The surface this binder covers, on a transcriptional regulator from Acinetobacter baumannii, is built mostly from helices, with a few loop residues between them. It mixes aromatic and aliphatic side chains with charged and polar ones.

The target sequence is: MQQQVSSILSTNLKNQNLDKLKEIYFLHADLKSYYHLIFKAIFEIEKMYPQAYRVVIKYREWLINTILEILLNIKSSVSIEEARLLIYIIDSSIIQSLVNDEIDHREYIWSYFADKIYNI

The starting design, a 73-residue minibinder, is: QSLKEELKEAYNNQMAYLKNRLKRLEELYREIRDTGTPEEVEEIRKEIRTAKEMMDLLKEIHDAFMAVLDEQQ

A model of the two together, with the target as the first chain:
């Protein structure tokens, strides 16, 4: 009985952490997001304004570490590269949205990722 | 719409989202602070901290980009 309750609670905690990853994905993988517009802006200001570039790098590092902490709540062992992978998928989803605006593939991409890559 | 205006609109929208999320988390914290399990309380505290950290970083980015874009005028 106590072991069954613990198993149910562990499953619920994993689902809550998966919801956090989903929120991160959809908050950033959006053409209207501040994250996308920062990318757009950085191409216009890059080399001449290193402080703006540095703050963007600081944000991406924070985001990677935030994702890593969430993944460690789901899996017993996670590399930082698995956290970076979500950022790569976010960036790729933005590019896909720019190339093809007729079909929103983000829910499919997220579902595939959660199911096939993170085994959730 | 100019890049500066697009950045302002997106910034305001994302900050409003985070402020509403922080408000809901703080309400939840008050509800469970004395009755929740240690794990539940700590999870809410982490979410509050994460939301505040994100808001601080986005403000830092926004201030840097506005300074650059104002200088170009």

The binder lays two helices against this surface. The first runs past target Lys40, Leu37, Tyr34 and Glu23, and the second stretches from target Lys20 across Trp62 and Tyr59 to Ile45. All structures and binding outcomes here are computed, not measured. Each variant is made from the running best, initially the starting design, and compared with it.

I'd call Glu6Asp neutral for predicted binding. On the first helix, binder Glu6 forms a salt bridge with target Lys40. Aspartate keeps the charge but is one carbon shorter, and it rests against target Leu37 instead. The bridge seems dispensable, or else the new contact offsets its loss. The running best is unchanged.

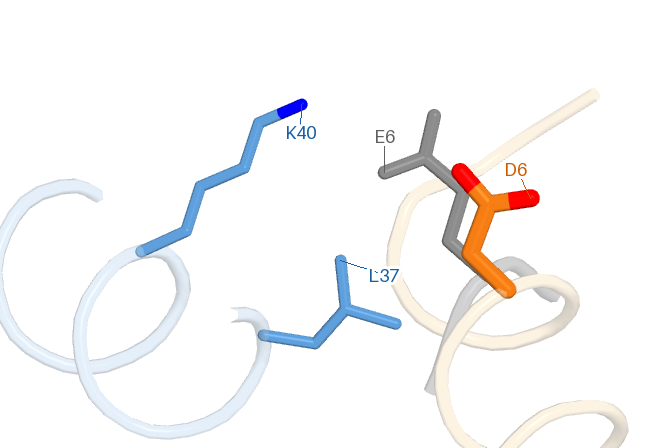
Glu6Asp, with the old side chain in gray, the new one in orange, and target Leu37 and Lys40 in blue. These views use one predicted model apiece and draw its polar contacts as dashes; some don't hold up in repeat predictions, and the text doesn't count them.

Following Glu47Ser, predicted affinity for the target increases. Binder Glu47, on the second helix, lies against target Lys20 and pairs with its charge, whereas the small serine hardly reaches it. Elsewhere, binder Arg49 gains a salt bridge to target Glu69, and binder Met54 loses contact with target Tyr59. The benefit may come from this rearrangement more than from the serine's own contacts. The swap is carried forward.

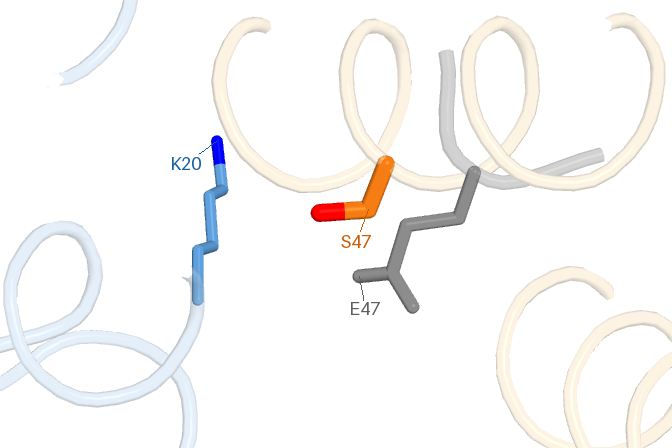
Glu47Ser beside target Lys20.

Modeling suggests that His62Ile costs the binder affinity. Binder His62, on the second helix, packs against target Tyr34 and hydrogen-bonds to it through both side chain and backbone. Isoleucine retains only the backbone bond. A flat, polar ring probably suits this tyrosine better than a branched hydrocarbon does, and the histidine stays.

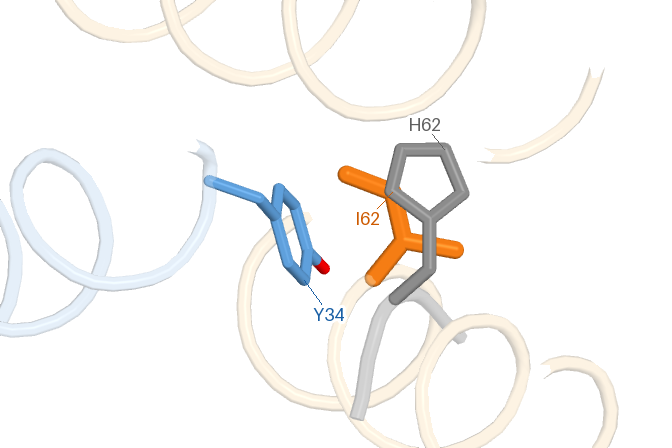
His62Ile beside target Tyr34.

I'd call Glu60Ile a heavy loser for predicted binding. Binder Glu60, on the second helix, touches target Val55 and forms a salt bridge with target Lys58. The variant cannot be placed on the target with confidence, so there are no new contacts to interpret. Isoleucine may be a poor neighbor for the charged lysine, but that is a guess. The swap is dropped.

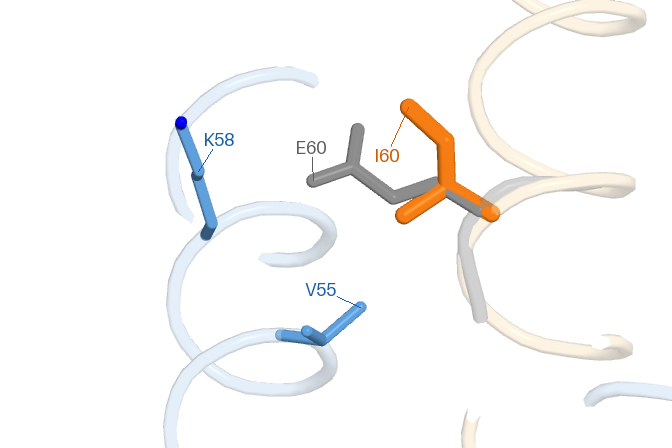
Glu60Ile with target Val55 and Lys58.

With Ala10Leu, computed affinity is maintained. On the first helix, binder Ala10 touches target Tyr34, while the longer leucine reaches target Lys32 and Leu37. The second helix gains some packing, but the first loses contacts nearby, including its salt bridge to target Lys40. These changes appear to cancel, and alanine is kept.

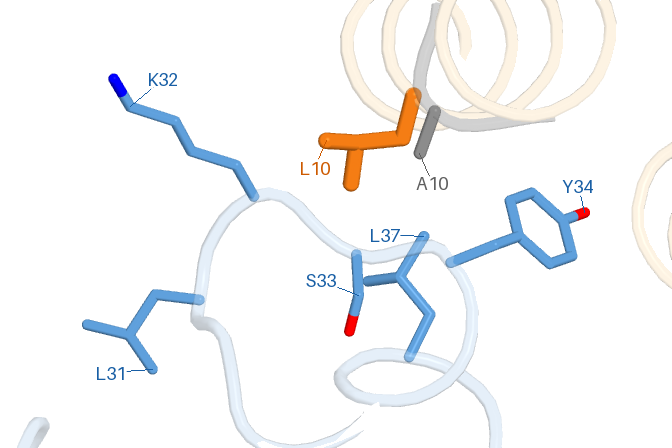
Ala10Leu among target Lys32, Tyr34 and Leu37.

Modeling suggests that the binder gains affinity upon Glu43Asn. Early in the second helix, binder Glu43 has a salt bridge to target Lys20. Asparagine instead hydrogen-bonds to target Gln16 and Lys20 and leans on Leu13. Binder Ser47 now also bonds to that lysine, and binder Thr37 meets target Leu9. An amide can both donate and accept hydrogen bonds, which plausibly suits this polar patch. This becomes the running best.

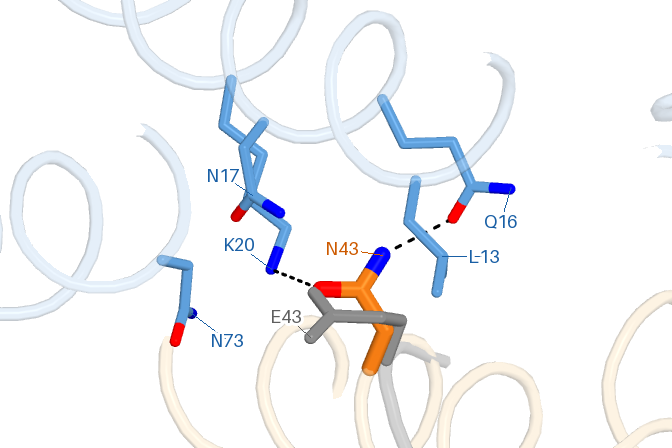
Glu43Asn near target Leu13, Gln16, Asn17 and Lys20.

I'd call Arg24Asn neutral for modeled binding. Neither side chain makes a lasting contact with the target from this first-helix position, which probably explains why. Binder Thr37 loses its contact with target Leu9 at no evident cost. The swap is not kept.

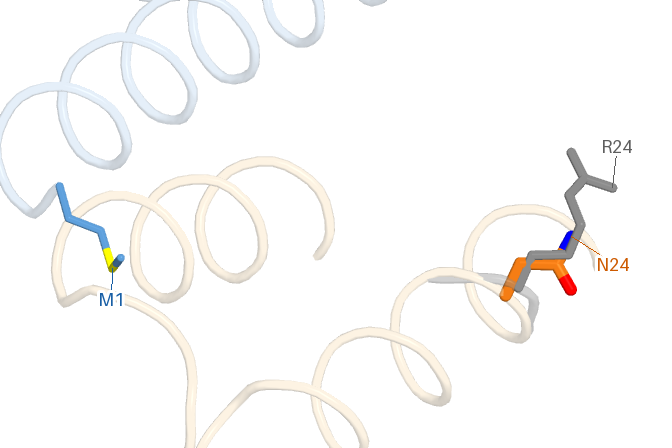
Arg24Asn with target Met1.

After Leu7Ile + Thr50Ser, predicted affinity falls sharply. On the first helix, binder Ile7 keeps leucine's contacts with target Tyr34 and Leu37 but misses Ile38. On the second, binder Thr50 rests on target Trp62, while serine, lacking the methyl group, only grazes Trp62 and Thr66. Packing on target Leu9, Leu13 and Glu23 is also lost. Both swaps thin the nonpolar contact, so neither can be blamed alone, and both are discarded.

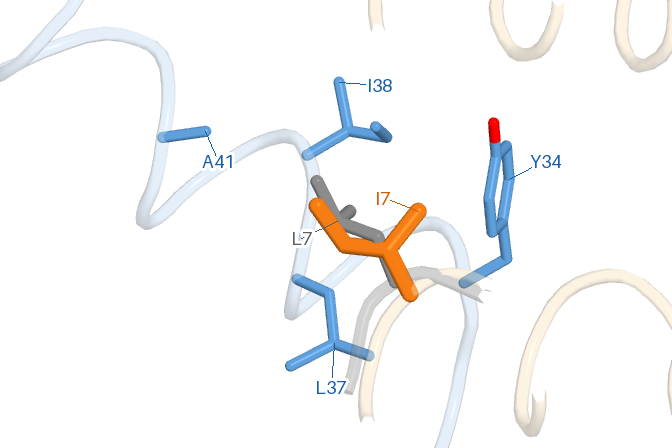
Leu7Ile with target Tyr34, Leu37, Ile38 and Ala41.

Modeling suggests that the binder loses affinity upon Gln14Tyr. In the running best, binder Gln14 on the first helix lies against target Leu27. Tyrosine hydrogen-bonds to that residue's backbone and touches target Ser33 and Tyr34, while the distant contact with target Leu9 disappears. The contacts don't readily explain the loss, and glutamine stays.

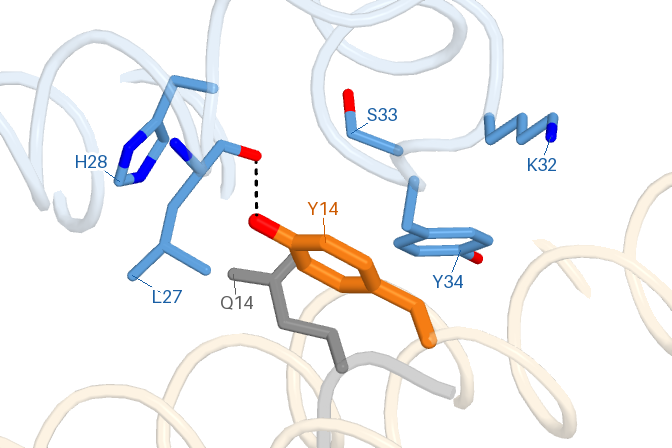
Gln14Tyr near target Leu27, Ser33 and Tyr34.

I'd call Thr37Tyr a winner for predicted binding. This position lies in the loop joining the binder's helices, and both residues contact target Leu9. The aromatic ring may cover that leucine more fully than threonine can, though no new partner appears and binder Glu40 loses touch with target Leu13. The tyrosine joins the running best.

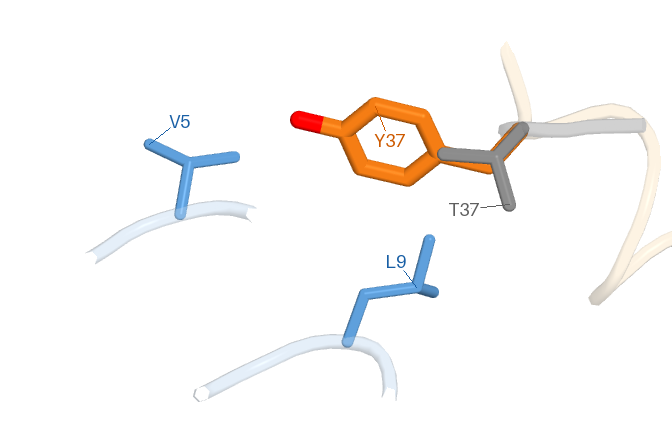
Thr37Tyr beside target Val5 and Leu9.

Following Met54His, expected affinity holds level with the running best. Midway along the second helix, binder Met54 touches target Leu27 and Trp62. Histidine keeps the tryptophan, gives up the leucine, and both packs against and hydrogen-bonds to target Tyr59. It looks like an even trade, and methionine remains.

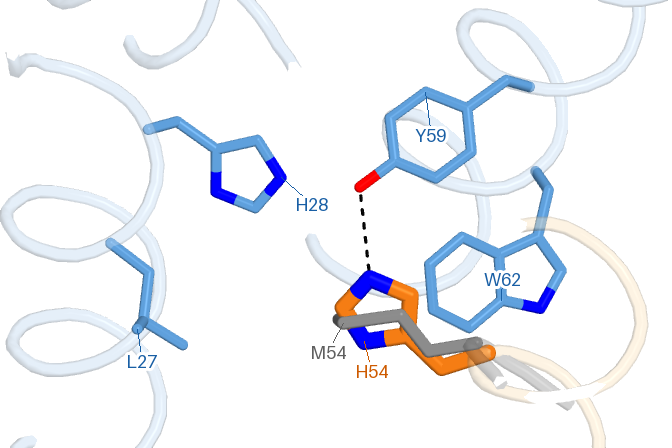
Met54His among target Leu27, Tyr59 and Trp62.

Modeling suggests that Thr50Ile + Ile61Met strengthens binding. Binder Thr50 contacts only target Trp62, whereas isoleucine also reaches Thr66 and Ile70. Farther along the second helix, binder Met61 keeps the old contacts with target Tyr34, Val55 and Tyr59 and exchanges Ile38 for Val56. Binder Asn43 adds a hydrogen bond to target Asn17. A preference for nonpolar bulk at position 50 would fit both this result and the serine variant, but neither isolates it. Both swaps are carried forward.

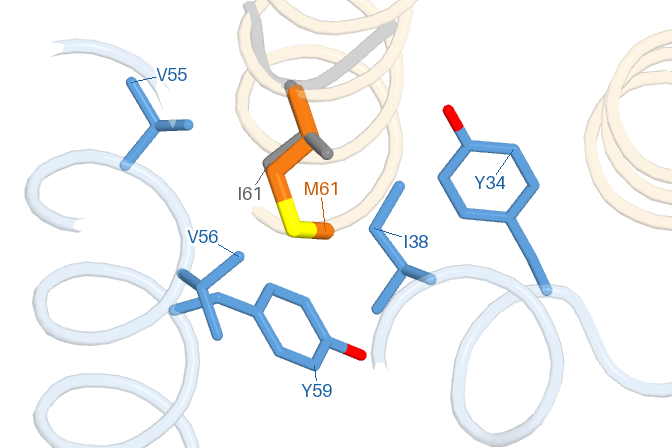
Ile61Met among target Tyr34, Ile38, Val55, Val56 and Tyr59.

I'd call Glu53Ile + His62Phe a loser by a wide margin for computed binding. On the second helix, binder Ile53 still lies on target Trp62, and binder Phe62 keeps the packing and backbone bond with target Tyr34. Each, however, loses its predecessor's side-chain hydrogen bond. These target aromatics seem to favor polar partners, in line with His62Ile, although the cost cannot be divided between the swaps. Neither is kept.

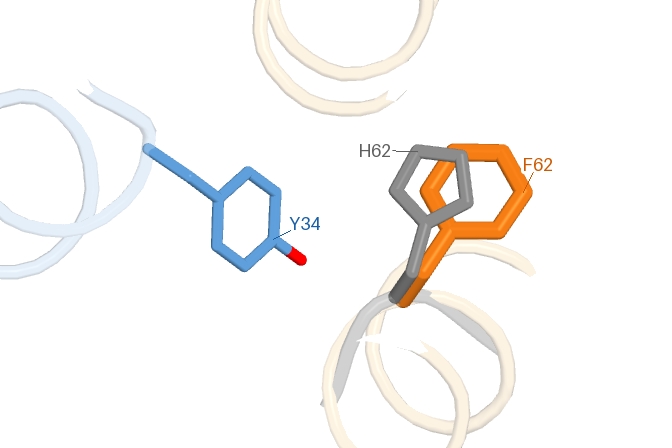
His62Phe beside target Tyr34.

With Gln14Val + Lys46Trp, predicted affinity decreases. Binder Gln14 now only brushes target Leu27 and Tyr34, and valine brushes just the tyrosine. On the second helix, binder Lys46 has only glancing contacts, whereas tryptophan lies against target Lys20, Thr66 and Ile70 and hydrogen-bonds to Glu69. Yet binder Asn43 and Ser47 lose hydrogen bonds at the target's Asn17 and Lys20 patch. The bulky ring may disturb that network, though valine could contribute to the loss. The pair is dropped.

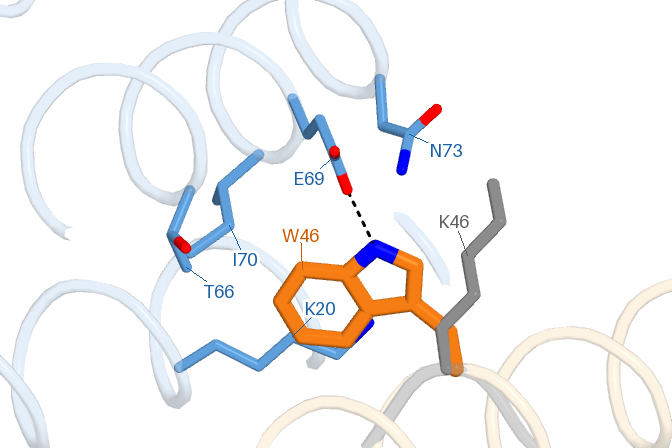
Lys46Trp near target Lys20, Thr66, Glu69 and Ile70.

Modeling suggests that the binder retains its affinity upon Leu7Tyr + Glu60Asn. Binder Tyr7 keeps leucine's contacts with target Tyr34 and Leu37, loses Ile38, and hydrogen-bonds to the Leu37 backbone. Binder Asn60 gives up the salt bridge to target Lys58 and scarcely meets Val55. Losing that bridge may therefore not be the whole explanation for Glu60Ile, unless the tyrosine compensates here. The running best stands.

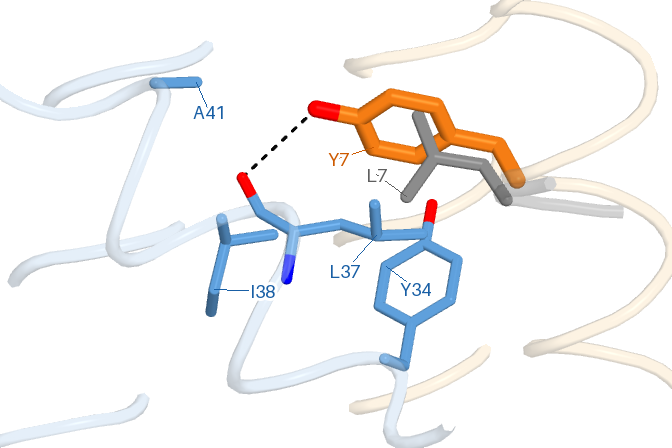
Leu7Tyr with target Tyr34, Leu37, Ile38 and Ala41.

I'd call Gln72Met neutral for predicted binding. Near the end of the second helix, binder Gln72 touches target Ile45, and methionine adds target Tyr49. Extra packing so close to the chain's end, where helices often fray, may be worth little. Glutamine is retained.

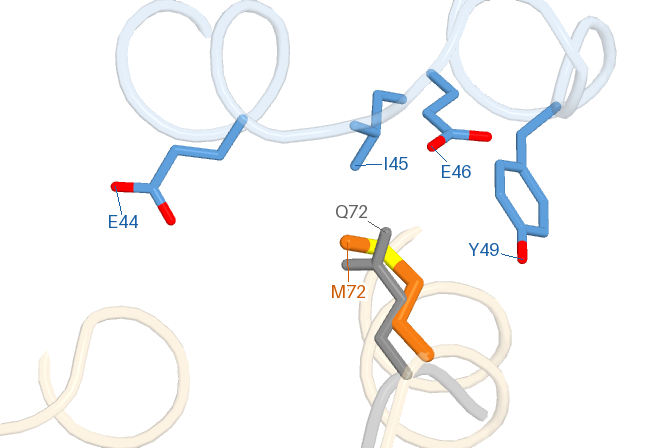
Gln72Met beside target Ile45 and Tyr49.

Following Leu57Phe, modeled affinity is about the same. From the middle of the binder's second helix, both side chains contact target Lys58, Tyr59 and Trp62. The site appears to accept either an aliphatic or an aromatic group without rewarding the larger one, so leucine stays.

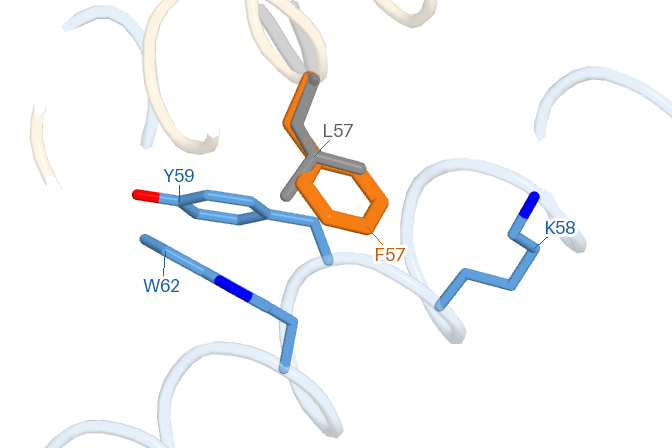
Leu57Phe among target Lys58, Tyr59 and Trp62.

The best design overall carries Thr37Tyr + Glu43Asn + Glu47Ser + Thr50Ile + Ile61Met. It is predicted to bind far better than the starting design, and its interface is modeled with confidence.

Its sequence is: QSLKEELKEAYNNQMAYLKNRLKRLEELYREIRDTGYPEEVENIRKSIRIAKEMMDLLKEMHDAFMAVLDEQQ

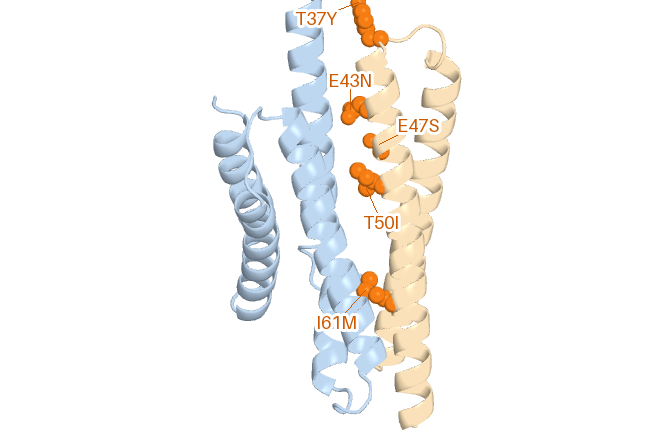
The whole final complex, with the target in pale blue, the binder in pale orange, and side chains that differ from the start as orange spheres.

The predictions favor a binder with a nonpolar core and well-placed polar partners around it. In the final model, binder Leu7, Leu57, Leu58, Met61 and Phe65 cover the surface around target Tyr34, Ile38, Val56 and Tyr59. Binder Ile50 extends this packing over target Trp62 and Ile70, though its benefit is seen only together with Met61. In the binder's loop, tyrosine is favored at position 37, where it ends up against target Val5 and Leu9.

Facing target Gln16, Asn17 and Lys20, the predictions prefer compact, neutral hydrogen-bonding residues, binder Asn43 and Ser47, to glutamates. They also favor keeping binder His62 as a polar partner for target Tyr34 and, less certainly, binder Glu53 for target Trp62.

They argue against purely hydrophobic replacements at binder position 62, isoleucine at 60 and tyrosine at 14, and against the pairs Leu7Ile + Thr50Ser and Gln14Val + Lys46Trp. On this target, a larger side chain with more contacts does not by itself bring better predicted binding.